# A nanobody against a helical site on an IS200-like transposase domain

An arginine on a helix of the target, a transposase IS200-like domain-containing protein, lay between the first and third binding loops of the starting nanobody. Substitutions were made in the nanobody one at a time, each compared with the best design so far, here called the working design. All structures and effects described are computed predictions, and none was tested at the bench.

Target sequence: MSDLIHDRTTVYSIGYHIVWSVKYRKDVLIGKVEKSLKQILIDIANEKEFIIKEMEIMSDSVHLFVSAKPKYSPSYIYKMLKGISGRRLFIKYPGLKKKLYKGHLWNLQTYVETVGHISEDTIERYIQDQKKK

Starting nanobody: QVQLQESGGGLVQAGGSLRLSCAASGSLSRDNIMGWYRQAPGKQRELVAAIDVDGITNYANSVKGRFTISRDNAANTVYLQMNSLKPEDTAVYYCNVGLFRGDVPEDEYWGQGTQVTVSS

Computed backbone of the complex, before any changes:
Amino acid sequence: MSDLIHDRTTVYSIGYHIVWSVKYRKDVLIGKVEKSLKQILIDIANEKEFIIKEMEIMSDSVHLFVSAKPKYSPSYIYKMLKGISGRRLFIKYPGLKKKLYKGHLWNLQTYVETVGHISEDTIERYIQDQKKK
Amino acid sequence: QVQLQESGGGLVQAGGSLRLSCAASGSLSRDNIMGWYRQAPGKQRELVAAIDVDGITNYANSVKGRFTISRDNAANTVYLQMNSLKPEDTAVYYCNVGLFRGDVPEDEYWGQGTQVTVSS
């Protein structure tokens, strides 16, 4: 096995606490809709290179801890999560739009708080530890 | 305004295949969902399949594994490949486009419908 020469390039991931609610606080995120929304958010994260570290879906709100590379602004992250999830829920539940005032699922406002960083050095140490076995 | 033109319907024997096409003209927002609905005589219109701009699909349980929806974003055209057709698939098939801004639905458009008849 050849020795790897490591470039000391550090890759940072930034963590965000993101919260948003259903418009008018309607209790629509229950049962099959809740389960579908969980899977939809996981799929979006995988497609967009976001990592969902924690997720809680309440009957009228979504609470996420998300990490992503610094090139992704927090507004890009929540716009993708909210926009795509709303559209995909309407695909899966065509009647949902008619149960909502003017078809609006999500409130415009989104709470976002920056919570931390994760460095590439942590990943490099994991790889190096595998070689020492 | 968006106008939808369906094509590809017709008469086919059970077990056969048809491919429906629907071309959208006019202004489509980037965030849209295209799909196919069907209505048999005496029944309510039902979703058959839908696809968003990213290629994410949803199918009615009755057509899963037999029908495939796809789209060409450059041509604003949606397709429905219908295999292993059964007499109960007989219906008028309607193209549908729903426009969105983010998660907010906007205008919705329907095609004129194309007849699919599956004989035994």

Residues are numbered sequentially along each chain, without an antibody numbering scheme. The arginine, Arg87, shared its helix with Arg88, Phe90 and Ile91, and a nearby target loop ran from Gly103 to Trp106.

## The surroundings of Arg87 and Arg88

When I33T was made in CDR1, predicted binding fell sharply. Ile33 had rested against the target's Arg87 and Ile91, whereas the threonine variant could not be placed reliably. Threonine keeps the branched shape but is shorter and more polar, so it probably covered this nonpolar surface poorly.

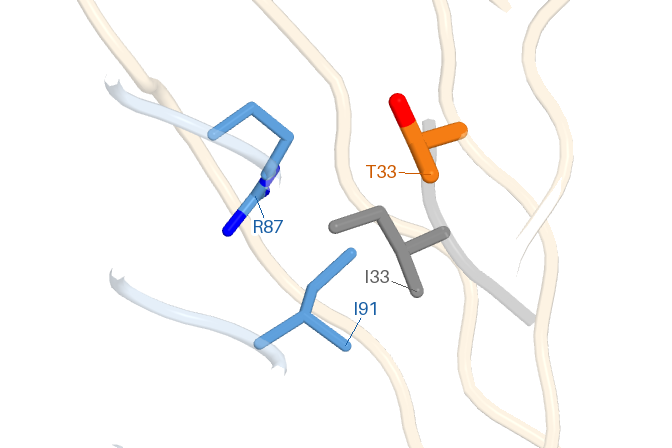
I33T beside target Arg87 and Ile91, with the old side chain in gray, the new one in orange and target residues in blue. Each close-up shows one of several predicted models, with close polar atoms joined by dashes; the description keeps to bonds found in a majority of the models.

Under D54G, in CDR2, the modelled interface became neither appreciably stronger nor weaker. Asp54 had formed a salt bridge with the target's Arg88, and glycine made no persistent contact. The bridge was apparently dispensable, perhaps because the binder's Asp52 also paired with that arginine. The working design kept Asp54.

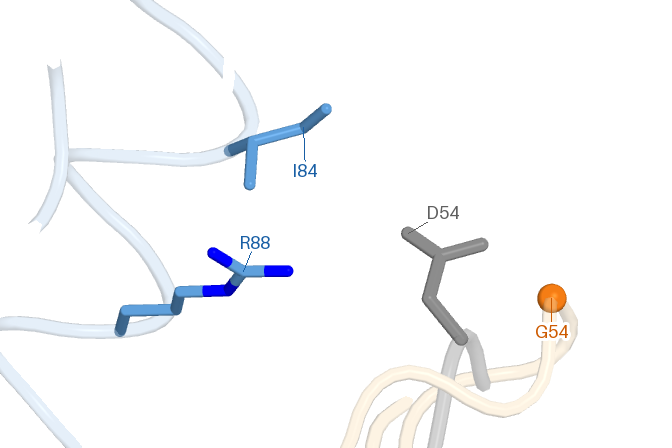
D54G with target Ile84 and Arg88.

For F100L, in CDR3, the direction of predicted binding was steeply downward. Phe100 had lain against the target's Arg87 and Phe90, and with leucine no dependable binding arrangement emerged. An aromatic ring offers a flat face to both arginine and phenylalanine, which leucine cannot supply.

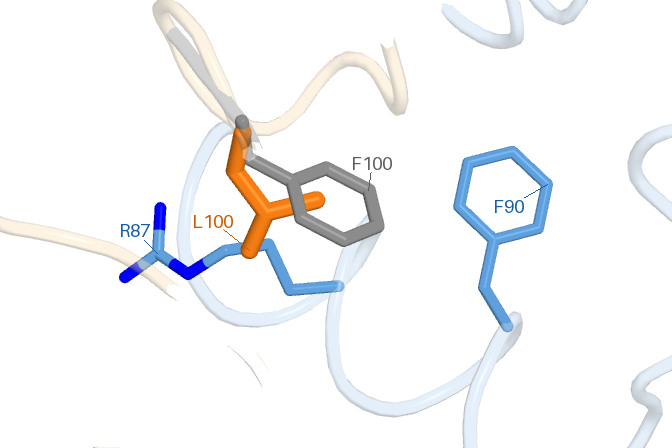
F100L, laid onto the earlier design's pose, with target Arg87 and Phe90.

With G102A, also in CDR3, the binder was expected to bind less avidly. The backbone of Gly102 had hydrogen-bonded to the target's Arg87, but the variant's placement was uncertain. Alanine retains the same backbone groups, so the contacts do not explain the loss.

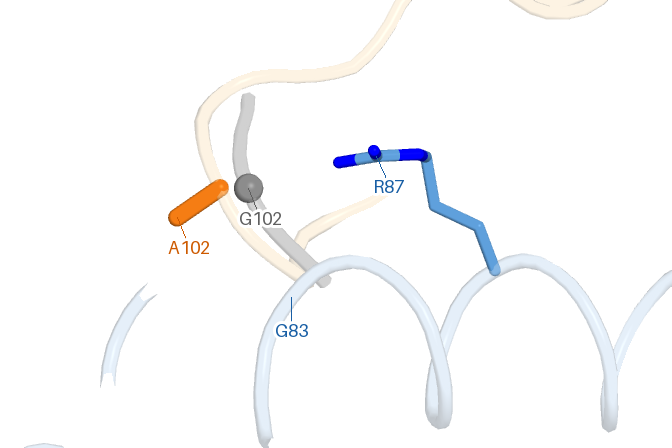
G102A with target Gly83 and Arg87.

With I33Y in place, the binder underperformed the working design in prediction. No trustworthy pose replaced the one in which Ile33 met the target's Arg87 and Ile91. Since a larger residue had now lost ground as well as a smaller one, the position seemed to depend on a close fit.

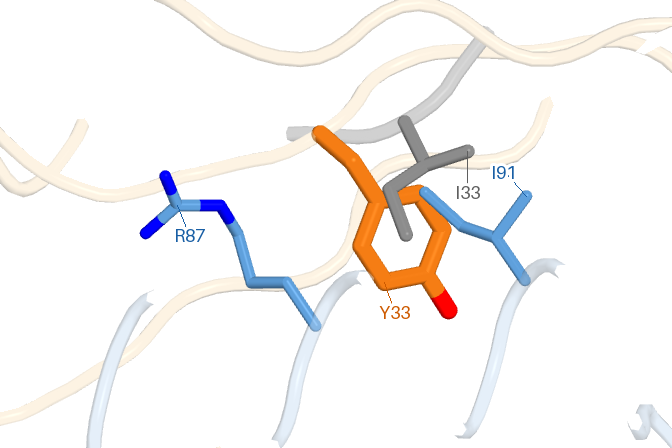
I33Y with target Arg87 and Ile91.

## CDR3 and the region of Phe90

In comparison with the working design, the binder carrying P105M in CDR3 showed a gain in predicted affinity. Pro105 had touched the target's Phe90, Lys97 and Gly103, while methionine touched only Lys97. Elsewhere, the binder's Asp52 and Asp54 gained salt bridges to Arg87, and its Asp103 gained a hydrogen bond to the backbone of target Leu105, although Gly102 lost its bond to Arg87. Removing the rigid proline may have let the loop settle differently. P105M was carried forward.

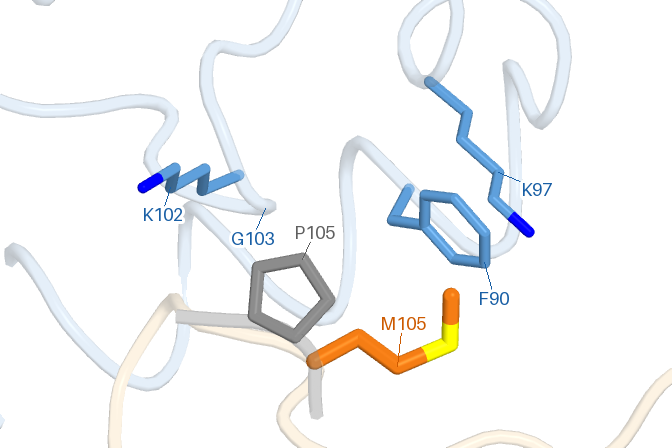
P105M with target Phe90, Lys97, Lys102 and Gly103.

When F100Y was introduced, computed binding dropped a long way. Phe100 had met the target's Arg87 and Phe90, but the tyrosine variant had no well-defined position on the target. As the ring was preserved, the added hydroxyl was the likely cause, perhaps lacking room or a polar partner.

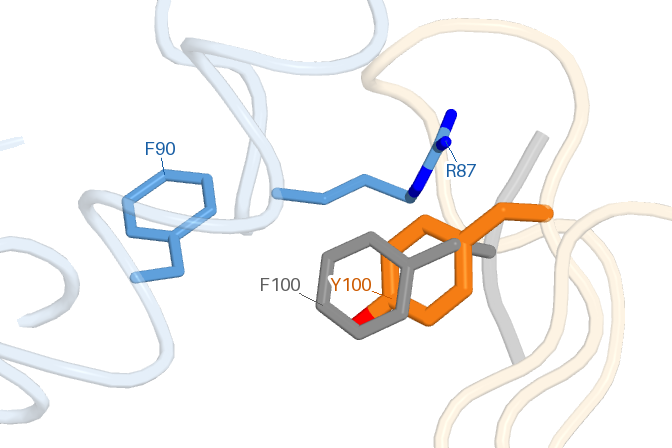
F100Y with target Arg87 and Phe90.

## CDR2 and CDR1 along the basic helix

Under D52E, in CDR2, the predicted interface became weaker. Asp52 had bridged the target's Arg87 and Arg88, whereas glutamate paired only with Arg88. The binder's Asp31 and Asp54 also lost their bridges to Arg87, and its Leu47 left target Pro94. New contacts from binder Tyr37 to Pro94 and the Ile91 backbone, and a restored Gly102 bond to Arg87, did not compensate. The longer acid presumably disturbed the arrangement of charges.

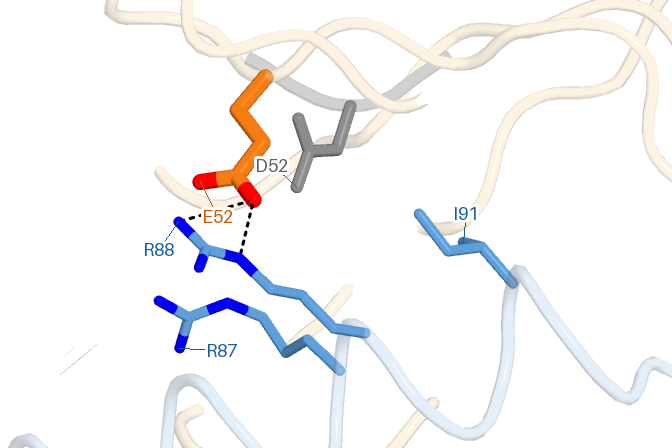
D52E with target Arg87, Arg88 and Ile91.

For I56W, in CDR2, predicted binding moved strongly upward. Ile56 had touched only the target's Arg88, while tryptophan spread over Arg88, Ile91 and Lys92. Its broad ring plausibly suited the isoleucine and the hydrocarbon stems of the basic residues. The binder's Asp54 gained a bridge to target Lys48, and Gly102 regained its bond to Arg87. The bridges from Asp52 and Asp54 to Arg87 disappeared, as did the contact of binder Leu47 with target Pro94. I56W joined P105M in the working design.

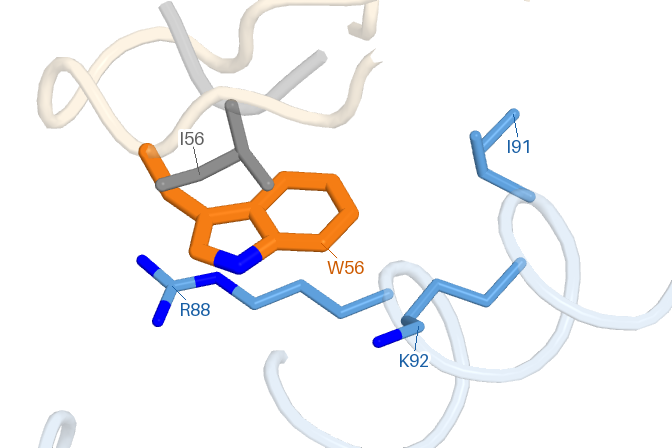
I56W with target Arg88, Ile91 and Lys92.

With D31L, in CDR1, the binder was predicted to hold the target less avidly. Leucine still leaned on the target's Arg87, as Asp31 had, but could not reproduce the salt bridge. The negative charge therefore appeared to matter here.

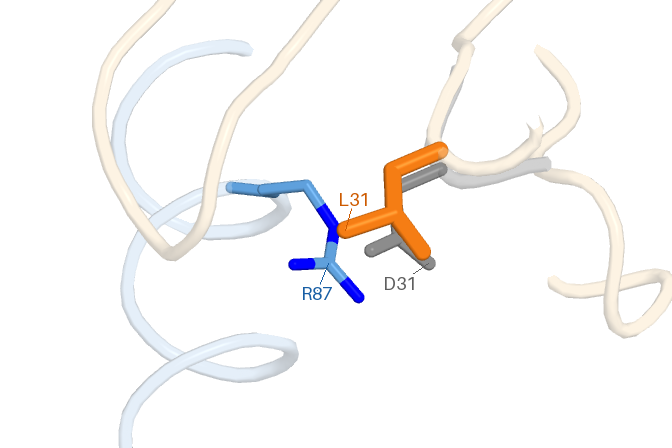
D31L with target Arg87.

With W56F in place, the binder fell short of the working design in modelled binding. Phenylalanine reached the same target residues as tryptophan: Arg88, Ile91 and Lys92. The binder's Asn58 gained a hydrogen bond to the Ile91 backbone, while Asp54 lost its bridge to Lys48. The smaller ring probably covered the same patch less fully.

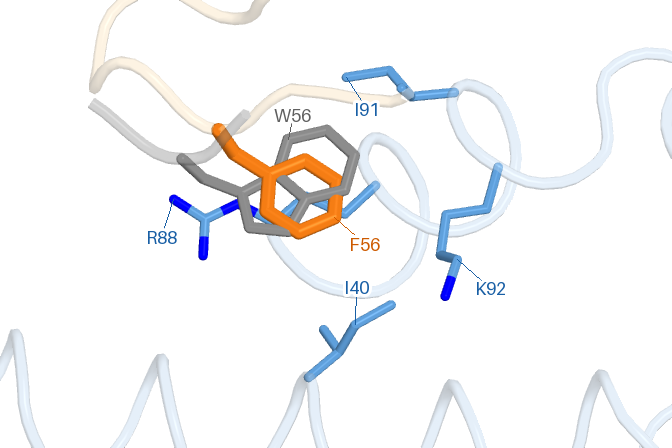
W56F with target Ile40, Arg88, Ile91 and Lys92.

## The surface between Gly83 and Ile91

Compared with the working design, the binder carrying G102D showed essentially no change in predicted affinity. Aspartate preserved the backbone hydrogen bond to the target's Arg87 and added no salt bridge. The position could thus accept a side chain, and the basic surroundings may have suited aspartate better than alanine, though the two were tested in different designs. Gly102 was retained.

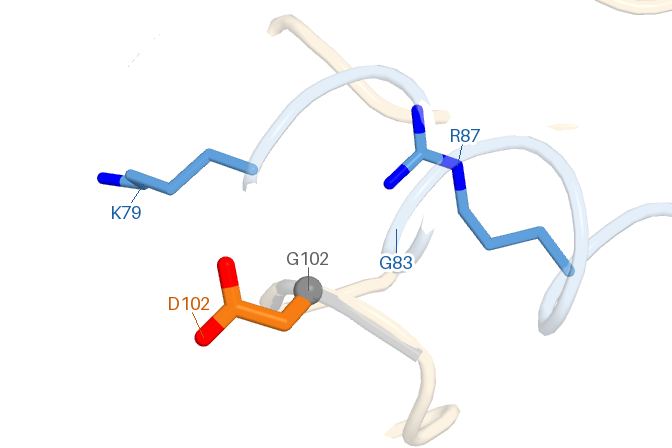
G102D with target Lys79, Gly83 and Arg87.

When I33L was made, expected binding went down markedly. Leucine kept the contact with the target's Ile91 but lost that with Arg87, while the binder's Asp103 came against Gly83. Because these isomers share size and nonpolar character, the result suggested that isoleucine's particular shape was what fitted.

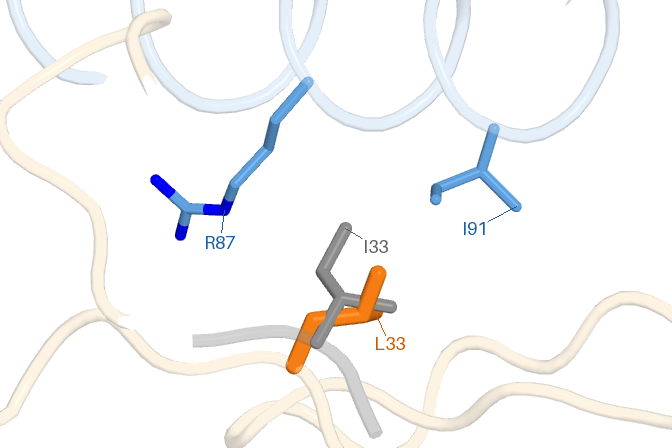
I33L with target Arg87 and Ile91.

Under F100L, now tried alongside Met105 and Trp56, the computed interface became much weaker. Phe100 touched only the target's Arg87 in this design, and leucine did likewise, but the binder's Gly102 lost its hydrogen bond to that residue. The ring may have helped to position the arginine against the loop.

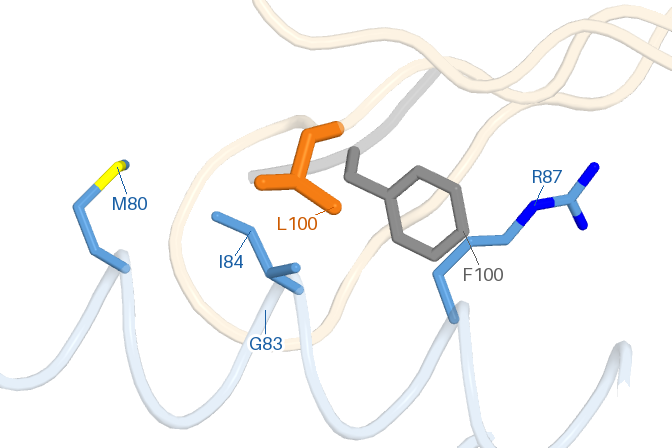
F100L, with the old binder laid onto the new pose, beside target Met80, Gly83, Ile84 and Arg87.

For F100W, the direction of predicted binding was upward. Where phenylalanine had met only the target's Arg87, tryptophan also reached Phe90 and Ile91, although the binder's Trp56 lost touch with Lys92. The indole probably covered more nonpolar surface without projecting a hydroxyl as tyrosine did. F100W was taken into the working design.

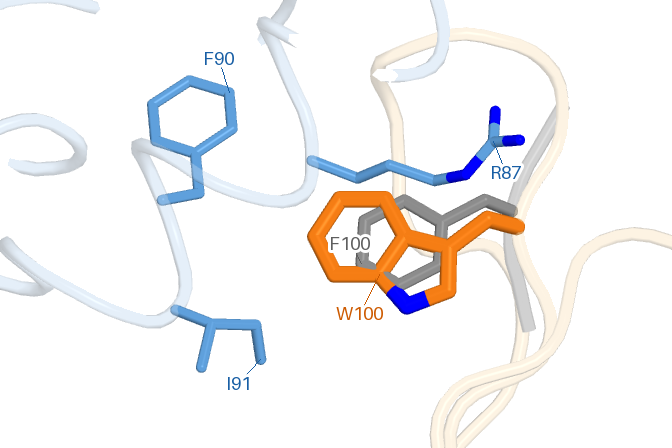
F100W with target Arg87, Phe90 and Ile91.

## The flanks of the site

With W56D, the binder was expected to bind far less avidly. Trp56 had covered the target's Arg88 and Ile91, and the aspartate variant found no convincing placement. Despite the nearby arginine, a negative charge seemed a poor substitute for a broad ring.

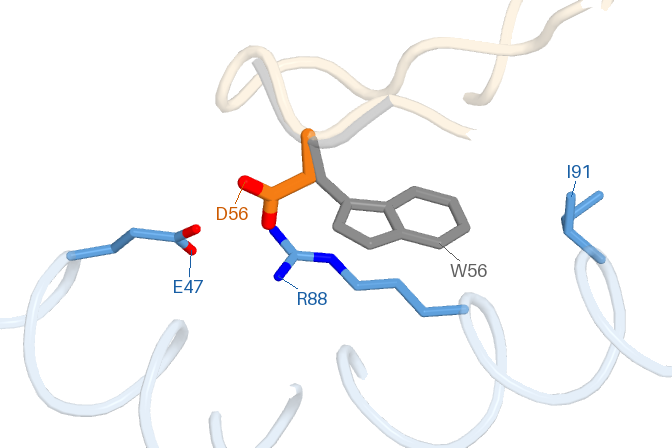
W56D, laid onto the earlier design's pose, with target Glu47, Arg88 and Ile91.

With G102P in place, the binder's predicted performance lay far below that of the working design. The backbone bond to the target's Arg87 vanished, proline merely grazed Lys82, Gly83 and Trp106, and the binder shifted on the target. Its Asp52 and Asp54 gained bridges to Arg87, but contacts were lost between Asp31 and Arg87, Asp54 and Lys48, and Trp100 and Ile91. Proline's constrained backbone probably could not hold the required loop shape.

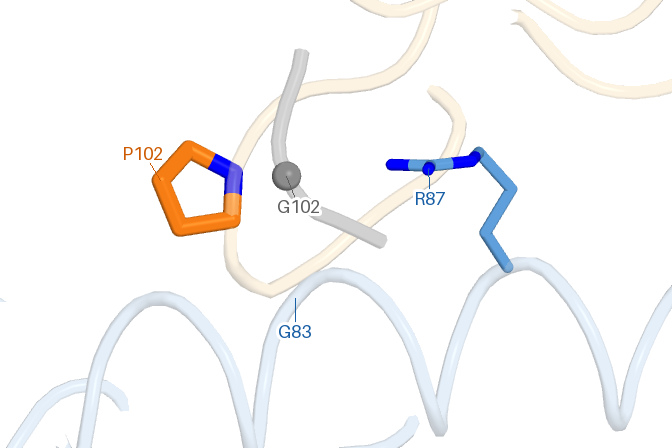
G102P with target Gly83 and Arg87.

Relative to the working design, the binder carrying D54K showed a loss of predicted affinity. Asp54 had paired with the target's Lys48 despite lying near Glu47, whereas lysine set a positive charge beside Lys48. Since glycine had earlier been tolerated, repulsion may have mattered more than the missing bridge.

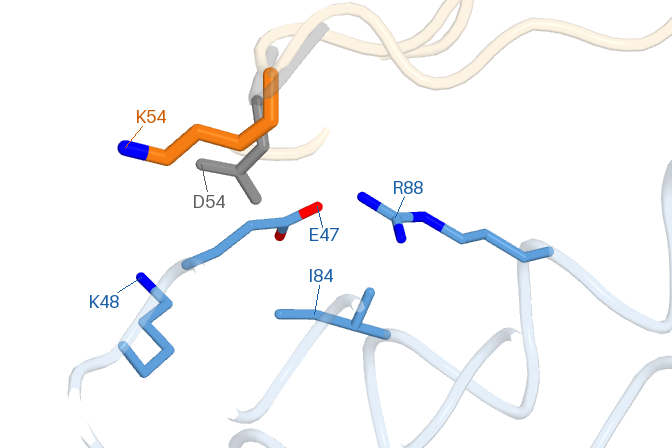
D54K with target Glu47, Lys48, Ile84 and Arg88.

## What the target wants from a binder

The best design overall carried I56W+F100W+P105M. It was predicted to bind far better than the starting nanobody, with a confidently modelled interface.

Final nanobody: QVQLQESGGGLVQAGGSLRLSCAASGSLSRDNIMGWYRQAPGKQRELVAAIDVDGWTNYANSVKGRFTISRDNAANTVYLQMNSLKPEDTAVYYCNVGLWRGDVMEDEYWGQGTQVTVSS

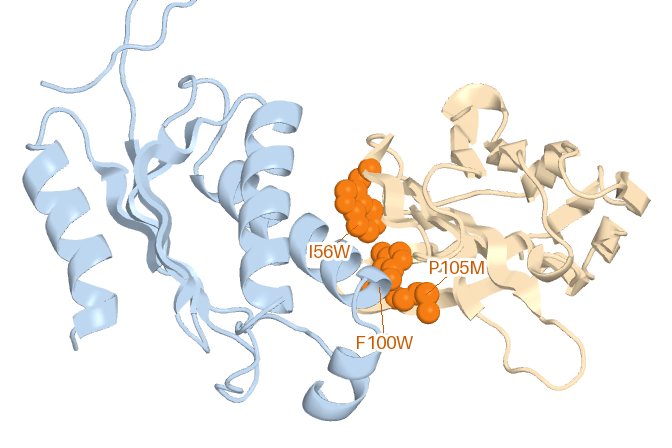
The final complex, with the target in pale blue, the binder in pale orange and side chains that differ from the start as orange spheres.

The predictions favored broad side chains over the target's Arg87, Arg88, Phe90 and Ile91. Tryptophan was preferred at binder positions 56 and 100, and isoleucine outdid every replacement tried at 33. Around this core they favored aspartate at 31 facing Arg87, aspartate over glutamate at 52 facing Arg88, and glycine or aspartate at 102, with the backbone bonded to Arg87. Methionine was preferred to proline at 105, probably indirectly, since it made no steady contact in the final complex. The binder's Asp103 and Val104 engaged the target loop around His104, and Asn58 touched Lys92, but these positions were never varied.

The predictions argued against leucine or tyrosine at binder position 100, a smaller ring or an acid at 56, alanine and especially proline at 102, loss of the charge at 31, and lysine at 54. Although the site was rich in basic residues, the largest predicted gain came from extending aromatic coverage along its helix.